The target is non-homologous end-joining factor 1 from Astacidea.

Target sequence: MASLKIWRAIEESPWGALPSMGPQWMIKSCTNNQGYLAMVTDGCGLWGEKRNAKYILEQAEVWSPCLESGSKEISDLALAELTKPSVKAVWTDNRESVTLSISSELHGFSYRWEFELKRLSDELFNHHWVTPMLVQVQQLASRVNQLTTEVEHKRRQLDELLPDNKSPASKAPKPPRIKTT

Starting binder: PKFDSADDIRAYARNTLGLSEADASTAIELFKEFASDDGDQNADPLAAAKNNDEMAEFFRDFARRR

Co-folded model of the target and the binder:
């Protein structure tokens, strides 16, 4: 049984800021009881890391040995720290991999985590970033057209209800205008 | 369905599920990442015969969502 749910969930997760890597960088992530998935982008490429619960618990014993939490709680703690500016990023393998290192404190105990994000294919970059952005642009354009039509309809309704618009004797002569747009 | 190579998988996506070439390539890359396990670098996820039913279901689910 694969962790298909996390791959479905991340497709619907919102992109958020990643200040530690710079203003163009964005991140999205998901966690569940079976692991975590995180992705980052600069708008030109996609890097990601997937880890299962076994890895998370084993690495927590190495990096945060006094932390006695389930894999989902550990993941949530680590991912919450990624949005802070104190995270350190180290690029390796000719930009095929970036390590995001977290060092913090929880109740007096040191808490450490390292995310190793590896370059994903251009197909996945298109699937997770480019295509959803294009679909969202198309949907927003359609919604703008719909609202524009509704505003014009309501404007005509309001004009018909205003006393000055319904009184031909008091209305300044309007030039007859027919505009083709 | 029985998949012996990456070409068989692509043909299934294209011919049986009706996906475009670009969508088939995307689905294959998604499945590679989905099937990848951080602790198992020796397995080729496209060659794993015991996962044929899971692979077919993954591609059907992808096609249904398109």
């Amino acid at each position: 049984m694969a962790s298909l749910k996390i791959w479905r969930a991340i497709e619907e997760s919102p992109w958020g800021a990643l200040p530690s890597m710079g203003p163009q960088w964005m991140i999205k992530s998901c966690t569940n009881n079976q692991g975590y998935l995180a992705m980052v982008t600069d708008g030109c490429g996609l890097w990601g890391e997937k880890r299962n619960a076994k890895y998370i618990l084993e690495q927590a014993e190495v990096w945060s040995p006094c932390l006695e939490s389930g894999s989902k709680e550990i993941s949530d703690l680590a991912l919450a720290e990624l949005t802070k500016p104190s995270v350190k990023a180290v690029w390796t393998d000719n930009r095929e991999s970036v390590t995001l290192s977290i060092s913090s404190e929880l109740h007096g105990f040191s808490y450490r985590w390292e995310f190793e994000l590896k370059r994903l294919s251009d197909e996945l970059f298109n699937h997770h970033w480019v295509t959803p952005m294009l679909v969202q642009v198309q949907q927003l354009a359609s919604r703008v057209n719909q609202l524009t039509t509704e505003v014009e309809h309501k404007r005509r309704q309001l004009d018909e209800l205003l006393p000055d618009n319904k009184s031909p004797a008091s209305k300044a002569p309007k030039p007859p205008r027919i505009k083709t747009t | 369905p029985k998949f012996d190579s990456a070409d068989d998988i692509r043909a299934y996506a294209r011919n049986t599920l009706g996906l475009s070439e670009a969508d088939a390539s995307t689905a294959i890359e998604l499945f590679k990442e989905f099937a990848s396990d951080d602790g198992d670098q020796n397995a080729d996820p496209l060659a794993a015969a015991k996962n044929n039913d899971e692979m077919a279901e993954f591609f059907r689910d992808f096609a249904r969502r398109r």

All structures and binding effects described here are computed predictions, not measurements.

## Variant 1: T26K and R65W

Should T26K with R65W be considered a downgrade from the starting binder?

Prediction: Yes, a large downgrade. Binder T26 in helix 2 rests against target H127, while R65 in helix 3 forms a salt bridge with target E11, close to the like-charged R8. Tryptophan cannot keep that bridge, but the variant has no reliable placement, and neither mutation can be blamed alone.

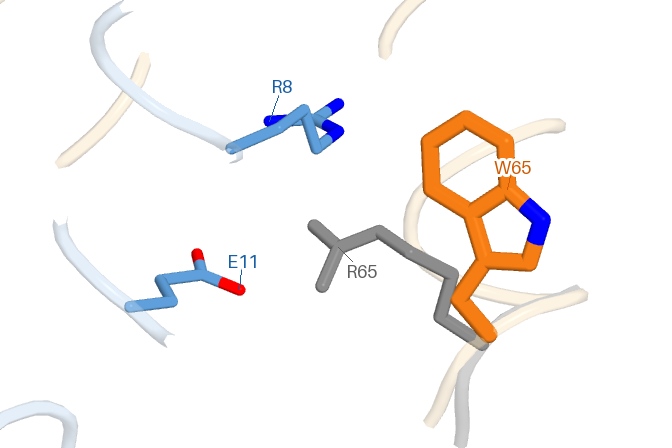
R65W near target R8 and E11, with the variant laid onto the earlier pose (old side chain gray, new orange, target residues blue). Only one of the repeated predictions is pictured each time, with dashes for its possible hydrogen bonds; the description keeps to bonds found in a majority of the models.

## Variant 2: L30V

Is L30V affinity-enhancing, affinity-reducing or neutral?

Prediction: Affinity-reducing. Binder L30 in helix 2 lies against target L124 and H127. With valine the docking becomes uncertain, perhaps because the shorter side chain cannot reach them as well.

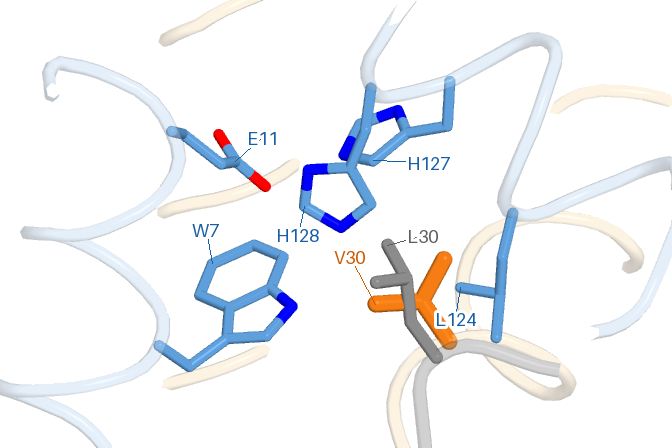
L30V with target L124, H127 and H128.

## Variant 3: F62S

Does F62S make the binder bind better?

Prediction: No, it binds much worse. Binder F62 in helix 3 only grazes target H127, yet serine leaves no dependable binding mode. That light contact explains little, so the ring may instead support the binder's own fold.

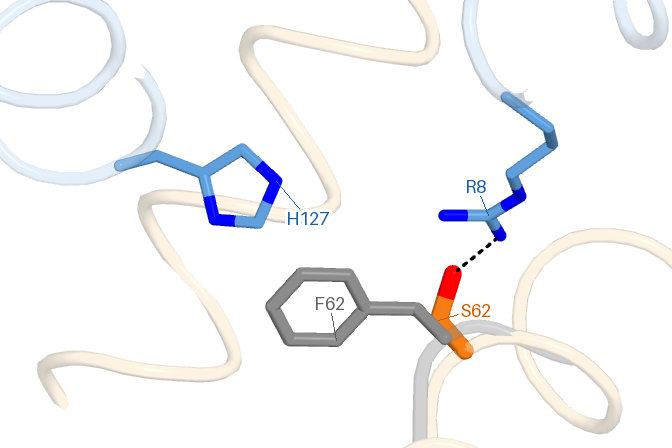
F62S with target R8 and H127.

## Variant 4: S25D

Does S25D weaken the interaction?

Prediction: No, it is essentially unaffected. Serine and aspartate at this helix 2 position both just brush target E123, probably too lightly for the added charge to matter. The starting binder remains the running best.

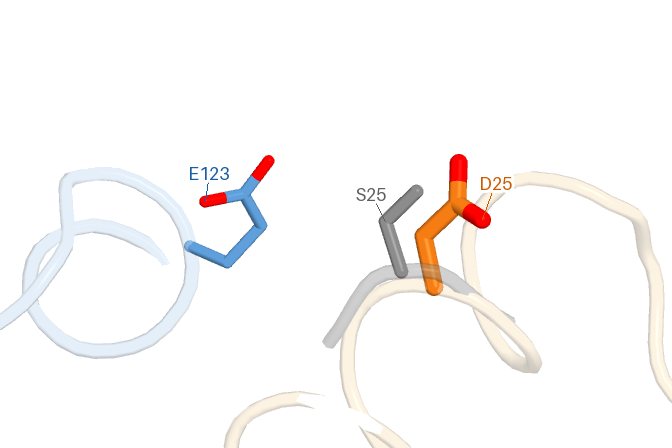
S25D beside target E123.

## Variant 5: D8E

Is the D8E variant a stronger or weaker binder than the running best?

Prediction: Stronger. Neither side chain at this helix 1 position has a lasting target contact, so the effect appears indirect. The pose shifts, bringing binder F34 against target L37, M39 and K50. Binder E33 loses its backbone hydrogen bond to target K50, and F58 leaves target L4. D8E is carried forward.

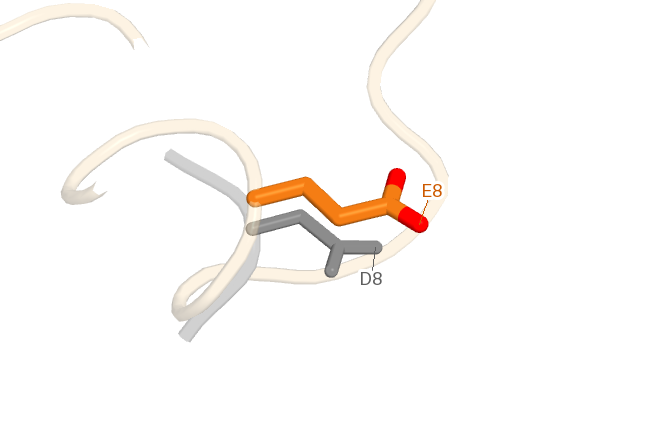
D8E, with no target residue close enough to draw.

## Variant 6: S25N and E29V

Is S25N with E29V a downgrade from the running best?

Prediction: Yes, a downgrade. Binder S25 skims target E123, and E29, also in helix 2, meets S121, E123 and L124. Valine removes a negative charge near E123, but the pair cannot be placed with confidence. Valine's poor fit to helices may contribute, though neither mutation is isolated.

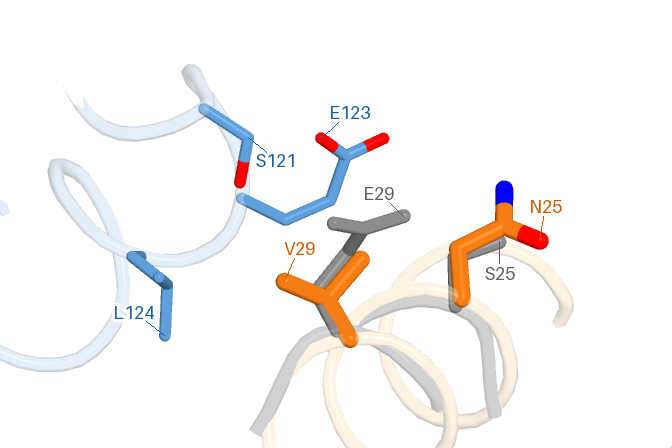
E29V and S25N with target S121, E123 and L124.

## Variant 7: L30E

Does L30E enhance affinity, reduce it or leave it unchanged?

Prediction: It reduces affinity greatly. Glutamate puts a charge where binder leucine meets target L124 and H127, and no trustworthy pose results. Together with L30V, this suggests the site needs both leucine's reach and its nonpolar surface.

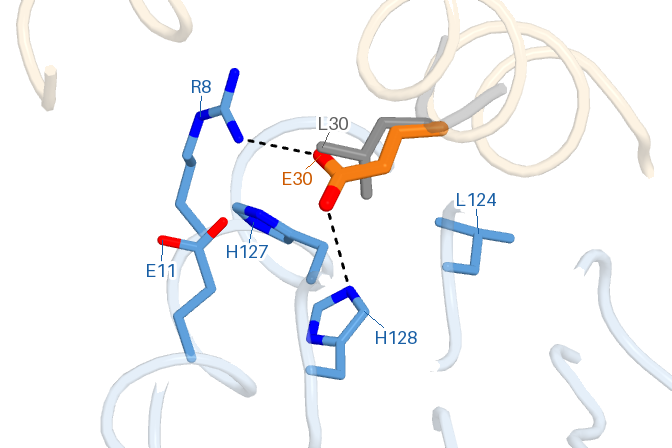
L30E with target L124, H127 and H128.

## Variant 8: E33F

Does E33F improve binding?

Prediction: Yes, binding goes up. Binder E33 in helix 2 touches target L120 and L124. Phenylalanine keeps these and adds L37 and K50, and a ring plausibly suits this leucine-rich patch better than a charge does.

As the pose shifts, binder L30 gains target H128, and F34 exchanges M39 for I6 and I10. Binder E29 leaves target S121 and L124. E33F is kept.

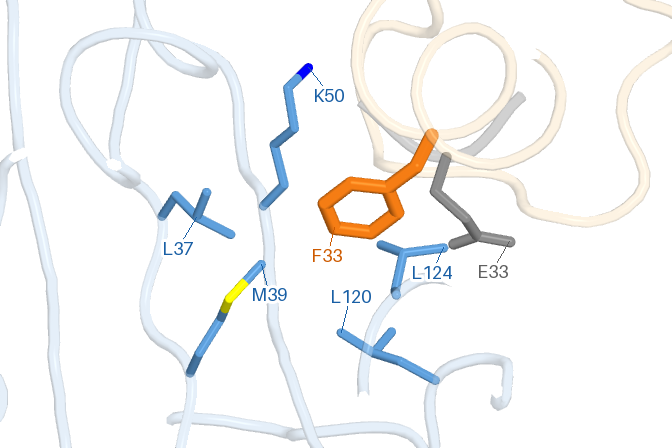
E33F among target L37, K50, L120 and L124.

## Variant 9: S25D and E29A

Does S25D with E29A weaken the interaction?

Prediction: No, it tightens. Alanine at binder position 29 keeps contact with target E123 without glutamate's repulsion, although D25 now puts its own negative charge nearby. S25D alone was neutral in an earlier design, so E29A is the likelier contributor, but it is not tested alone. Both join the running best.

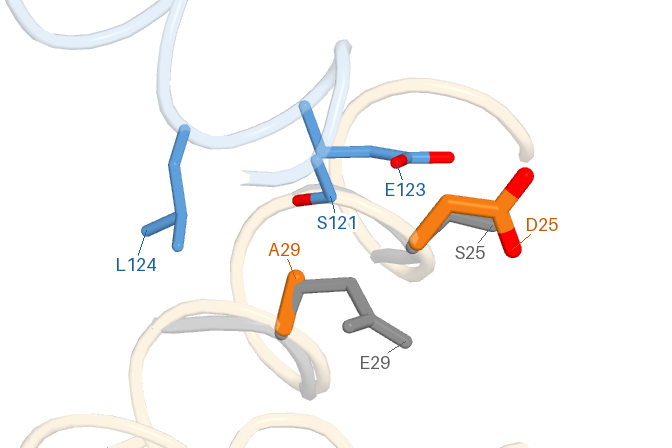
E29A and S25D with target S121, E123 and L124.

## Variant 10: F34K

Is the F34K variant stronger or weaker than the running best?

Prediction: Much weaker. Binder F34 in helix 2 nestles among target I6, W7, I10, L37, K50 and H128. Lysine retains only W7 and a backbone hydrogen bond to target K50. A flexible, charged chain probably fills this largely nonpolar site poorly, and new contacts by binder A29 and F33 do not compensate.

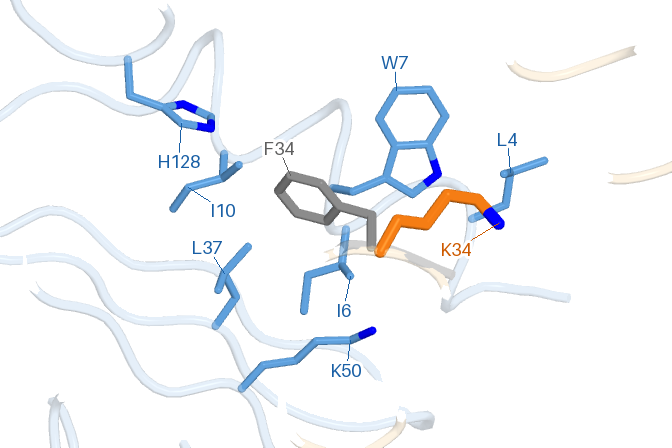
F34K with target I6, W7, I10, L37, K50 and H128.

## Variant 11: F33Y, D37L and E54Y

Should F33Y with D37L and E54Y count as a downgrade?

Prediction: Yes, a downgrade. Binder Y33 keeps phenylalanine's partners, while loop position 37 stays marginal and loses its light touch on target R51. In helix 3, Y54 only skims target M1 and L4, where glutamate sat against M1. Binder F34 also loses target I6. These small changes single out no cause.

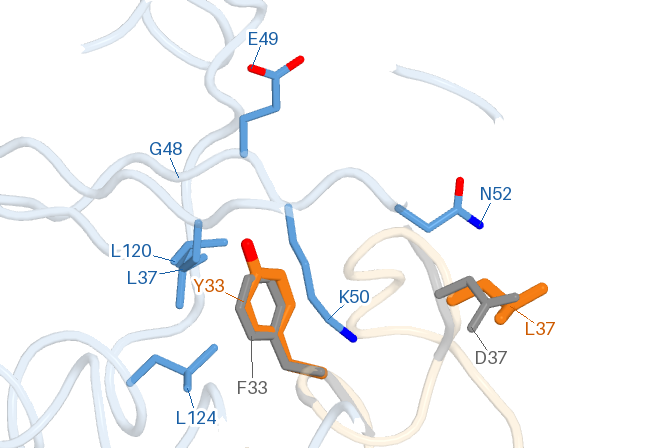
F33Y and D37L with target L37, K50, N52, L120 and L124.

## Variant 12: S36D, G39D and Q41E

Are S36D, G39D and Q41E together affinity-enhancing, affinity-reducing or neutral?

Prediction: Strongly affinity-reducing. In this binder loop, D36 keeps the backbone hydrogen bond to target K50, and position 39 stays peripheral. Q41 hydrogen-bonds to the backbone of target R119 and S121 and lies against L120 and L124, whereas E41 holds no stable contact. Glutamate lacks the amide's hydrogen-bond donor, which may matter, though the mutations come together.

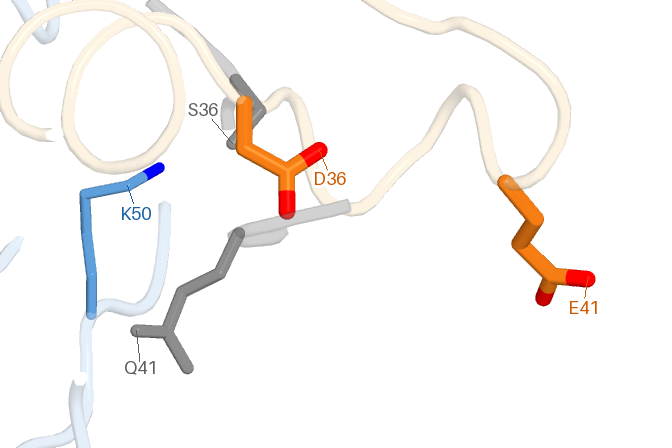
Q41E and S36D with target K50, the old binder laid onto the new pose.

## Variant 13: K50E

Does the binder's K50E mutation make it bind better?

Prediction: No, binding stays about the same. This loop position hardly meets target M1 with either charge. Binder F34 and A35 gain backbone hydrogen bonds to target S3 without evident benefit, and the mutation is not kept.

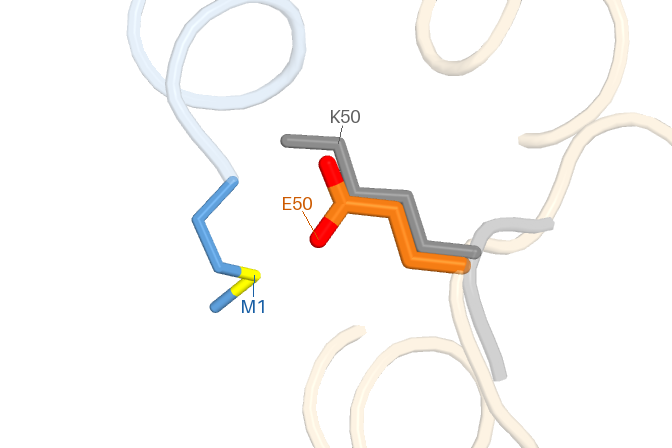
Binder K50E near target M1.

## Variant 14: K50R

Does the binder's K50R mutation weaken the interaction?

Prediction: No, it is essentially unaffected. Arginine makes fuller contact with target M1 than lysine does, but this chain end seems to contribute little. The running best keeps lysine.

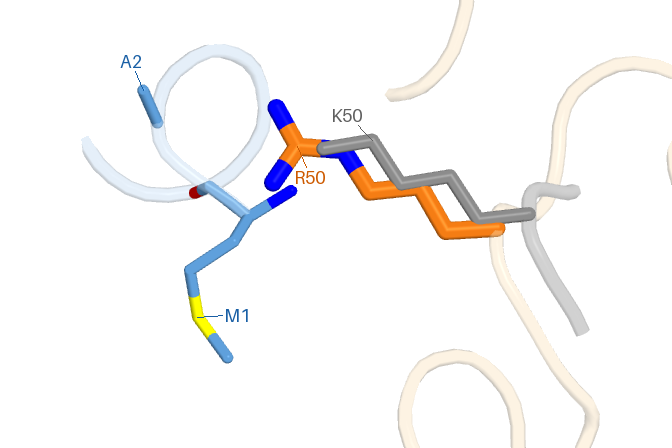
Binder K50R with target M1 and A2.

## Variant 15: Q41L

Does Q41L give a stronger or weaker binder?

Prediction: A much weaker one. Leucine still touches target L120 and L124, along with S121, but cannot make glutamine's hydrogen bonds to the R119 and S121 backbone. Binder F34 also loses target I6 and K50. Nonpolar contact alone appears insufficient at position 41.

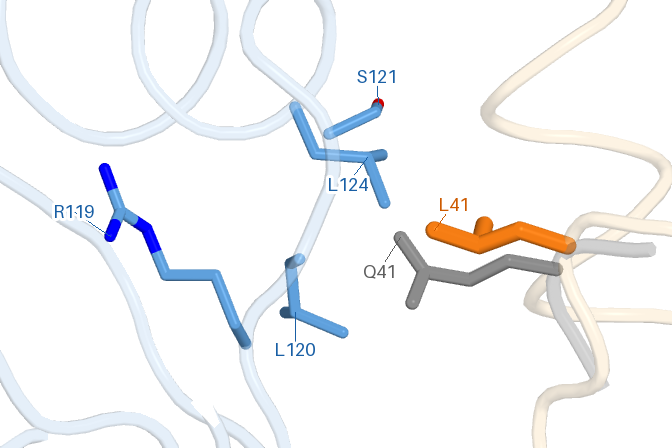
Q41L with target R119, L120, S121 and L124.

## Variant 16: Q41N

Is Q41N a downgrade from the running best?

Prediction: Yes, a downgrade. Asparagine keeps the amide but is one carbon shorter. It only brushes target R119, L120, S121 and L124, and the hydrogen bonds disappear. The site seems to need glutamine's length as well as its chemistry.

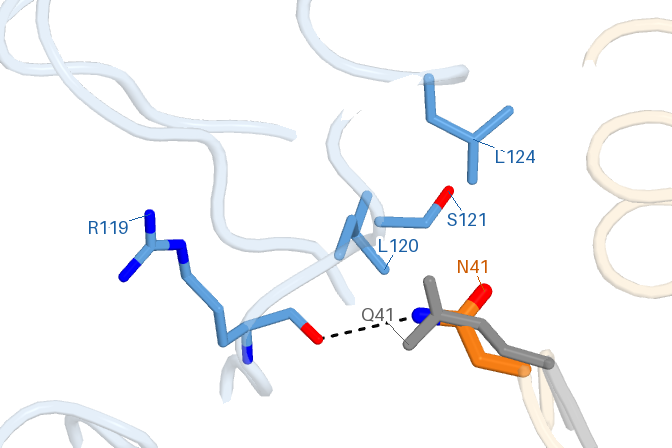
Q41N with target R119, L120, S121 and L124.

## Variant 17: A29L and F58M

Does A29L with F58M raise affinity, lower it or leave it unchanged?

Prediction: It lowers affinity sharply. Binder L29 still meets target E123, and M58 in helix 3 keeps phenylalanine's partners, target L4 and W7. The contacts do not explain the drop. Added bulk at 29 or the lost ring at 58 could be responsible.

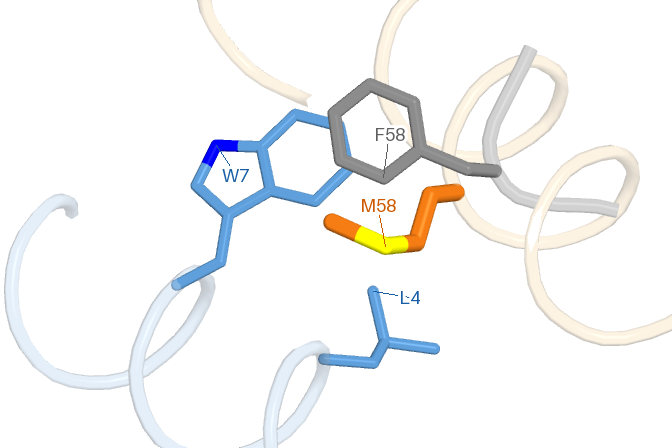
F58M against target L4 and W7.

## Variant 18: F34Y, A48I and R60E

Do F34Y, A48I and R60E together improve binding?

Prediction: Yes, binding goes up. Binder Y34 keeps target W7, I10 and H128, gives up I6 and L37, and reaches R8 and E11. It hydrogen-bonds to E11, and its contact with target K50 becomes a backbone hydrogen bond.

Binder positions 48 (loop) and 60 (helix 3) have no persistent target contact before or after. Tyrosine's hydroxyl is thus a plausible source of the gain, though it is not isolated. All three mutations are kept.

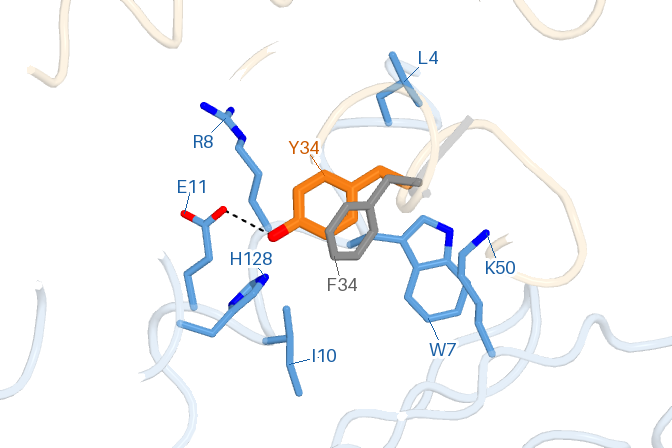
F34Y with target W7, R8, I10, E11, K50 and H128.

## What the target wants

Variant 18 is the best design overall, carrying D8E, S25D, E29A, E33F, F34Y, A48I and R60E. It is predicted to bind far better than the starting binder, with a confidently modelled interface.

Final binder: PKFDSADEIRAYARNTLGLSEADADTAIALFKFYASDDGDQNADPLAIAKNNDEMAEFFEDFARRR

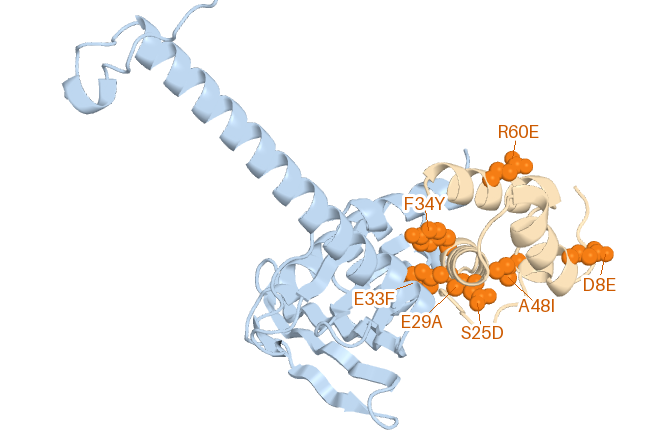
The final complex, target pale blue and binder pale orange, with side chains that differ from the start as orange spheres.

The predictions favor a largely nonpolar face on binder helix 2. That means leucine at 30 against target L124, H127 and H128, and phenylalanine at 33 against L37, M39, L120 and L124. Position 34 suits an aromatic ring beside target W7 and I10, with tyrosine also able to bond to E11. Small alanine at 29 and glutamate at 8, away from the interface, are favored too.

In the loop, the predictions favor glutamine at 41, an amide long enough to reach the backbone of target R119 and S121. In helix 3 they support keeping F62 and, less directly, F58 against target L4. The final model also has salt bridges from binder E57, D61 and R65 to target K5, R8 and E11, respectively, though none is tested alone.

Binder position 50 tolerates either charge. The predictions disfavor shortening or charging L30, putting lysine at 34 or serine at 62, and removing or shortening the amide side chain at 41.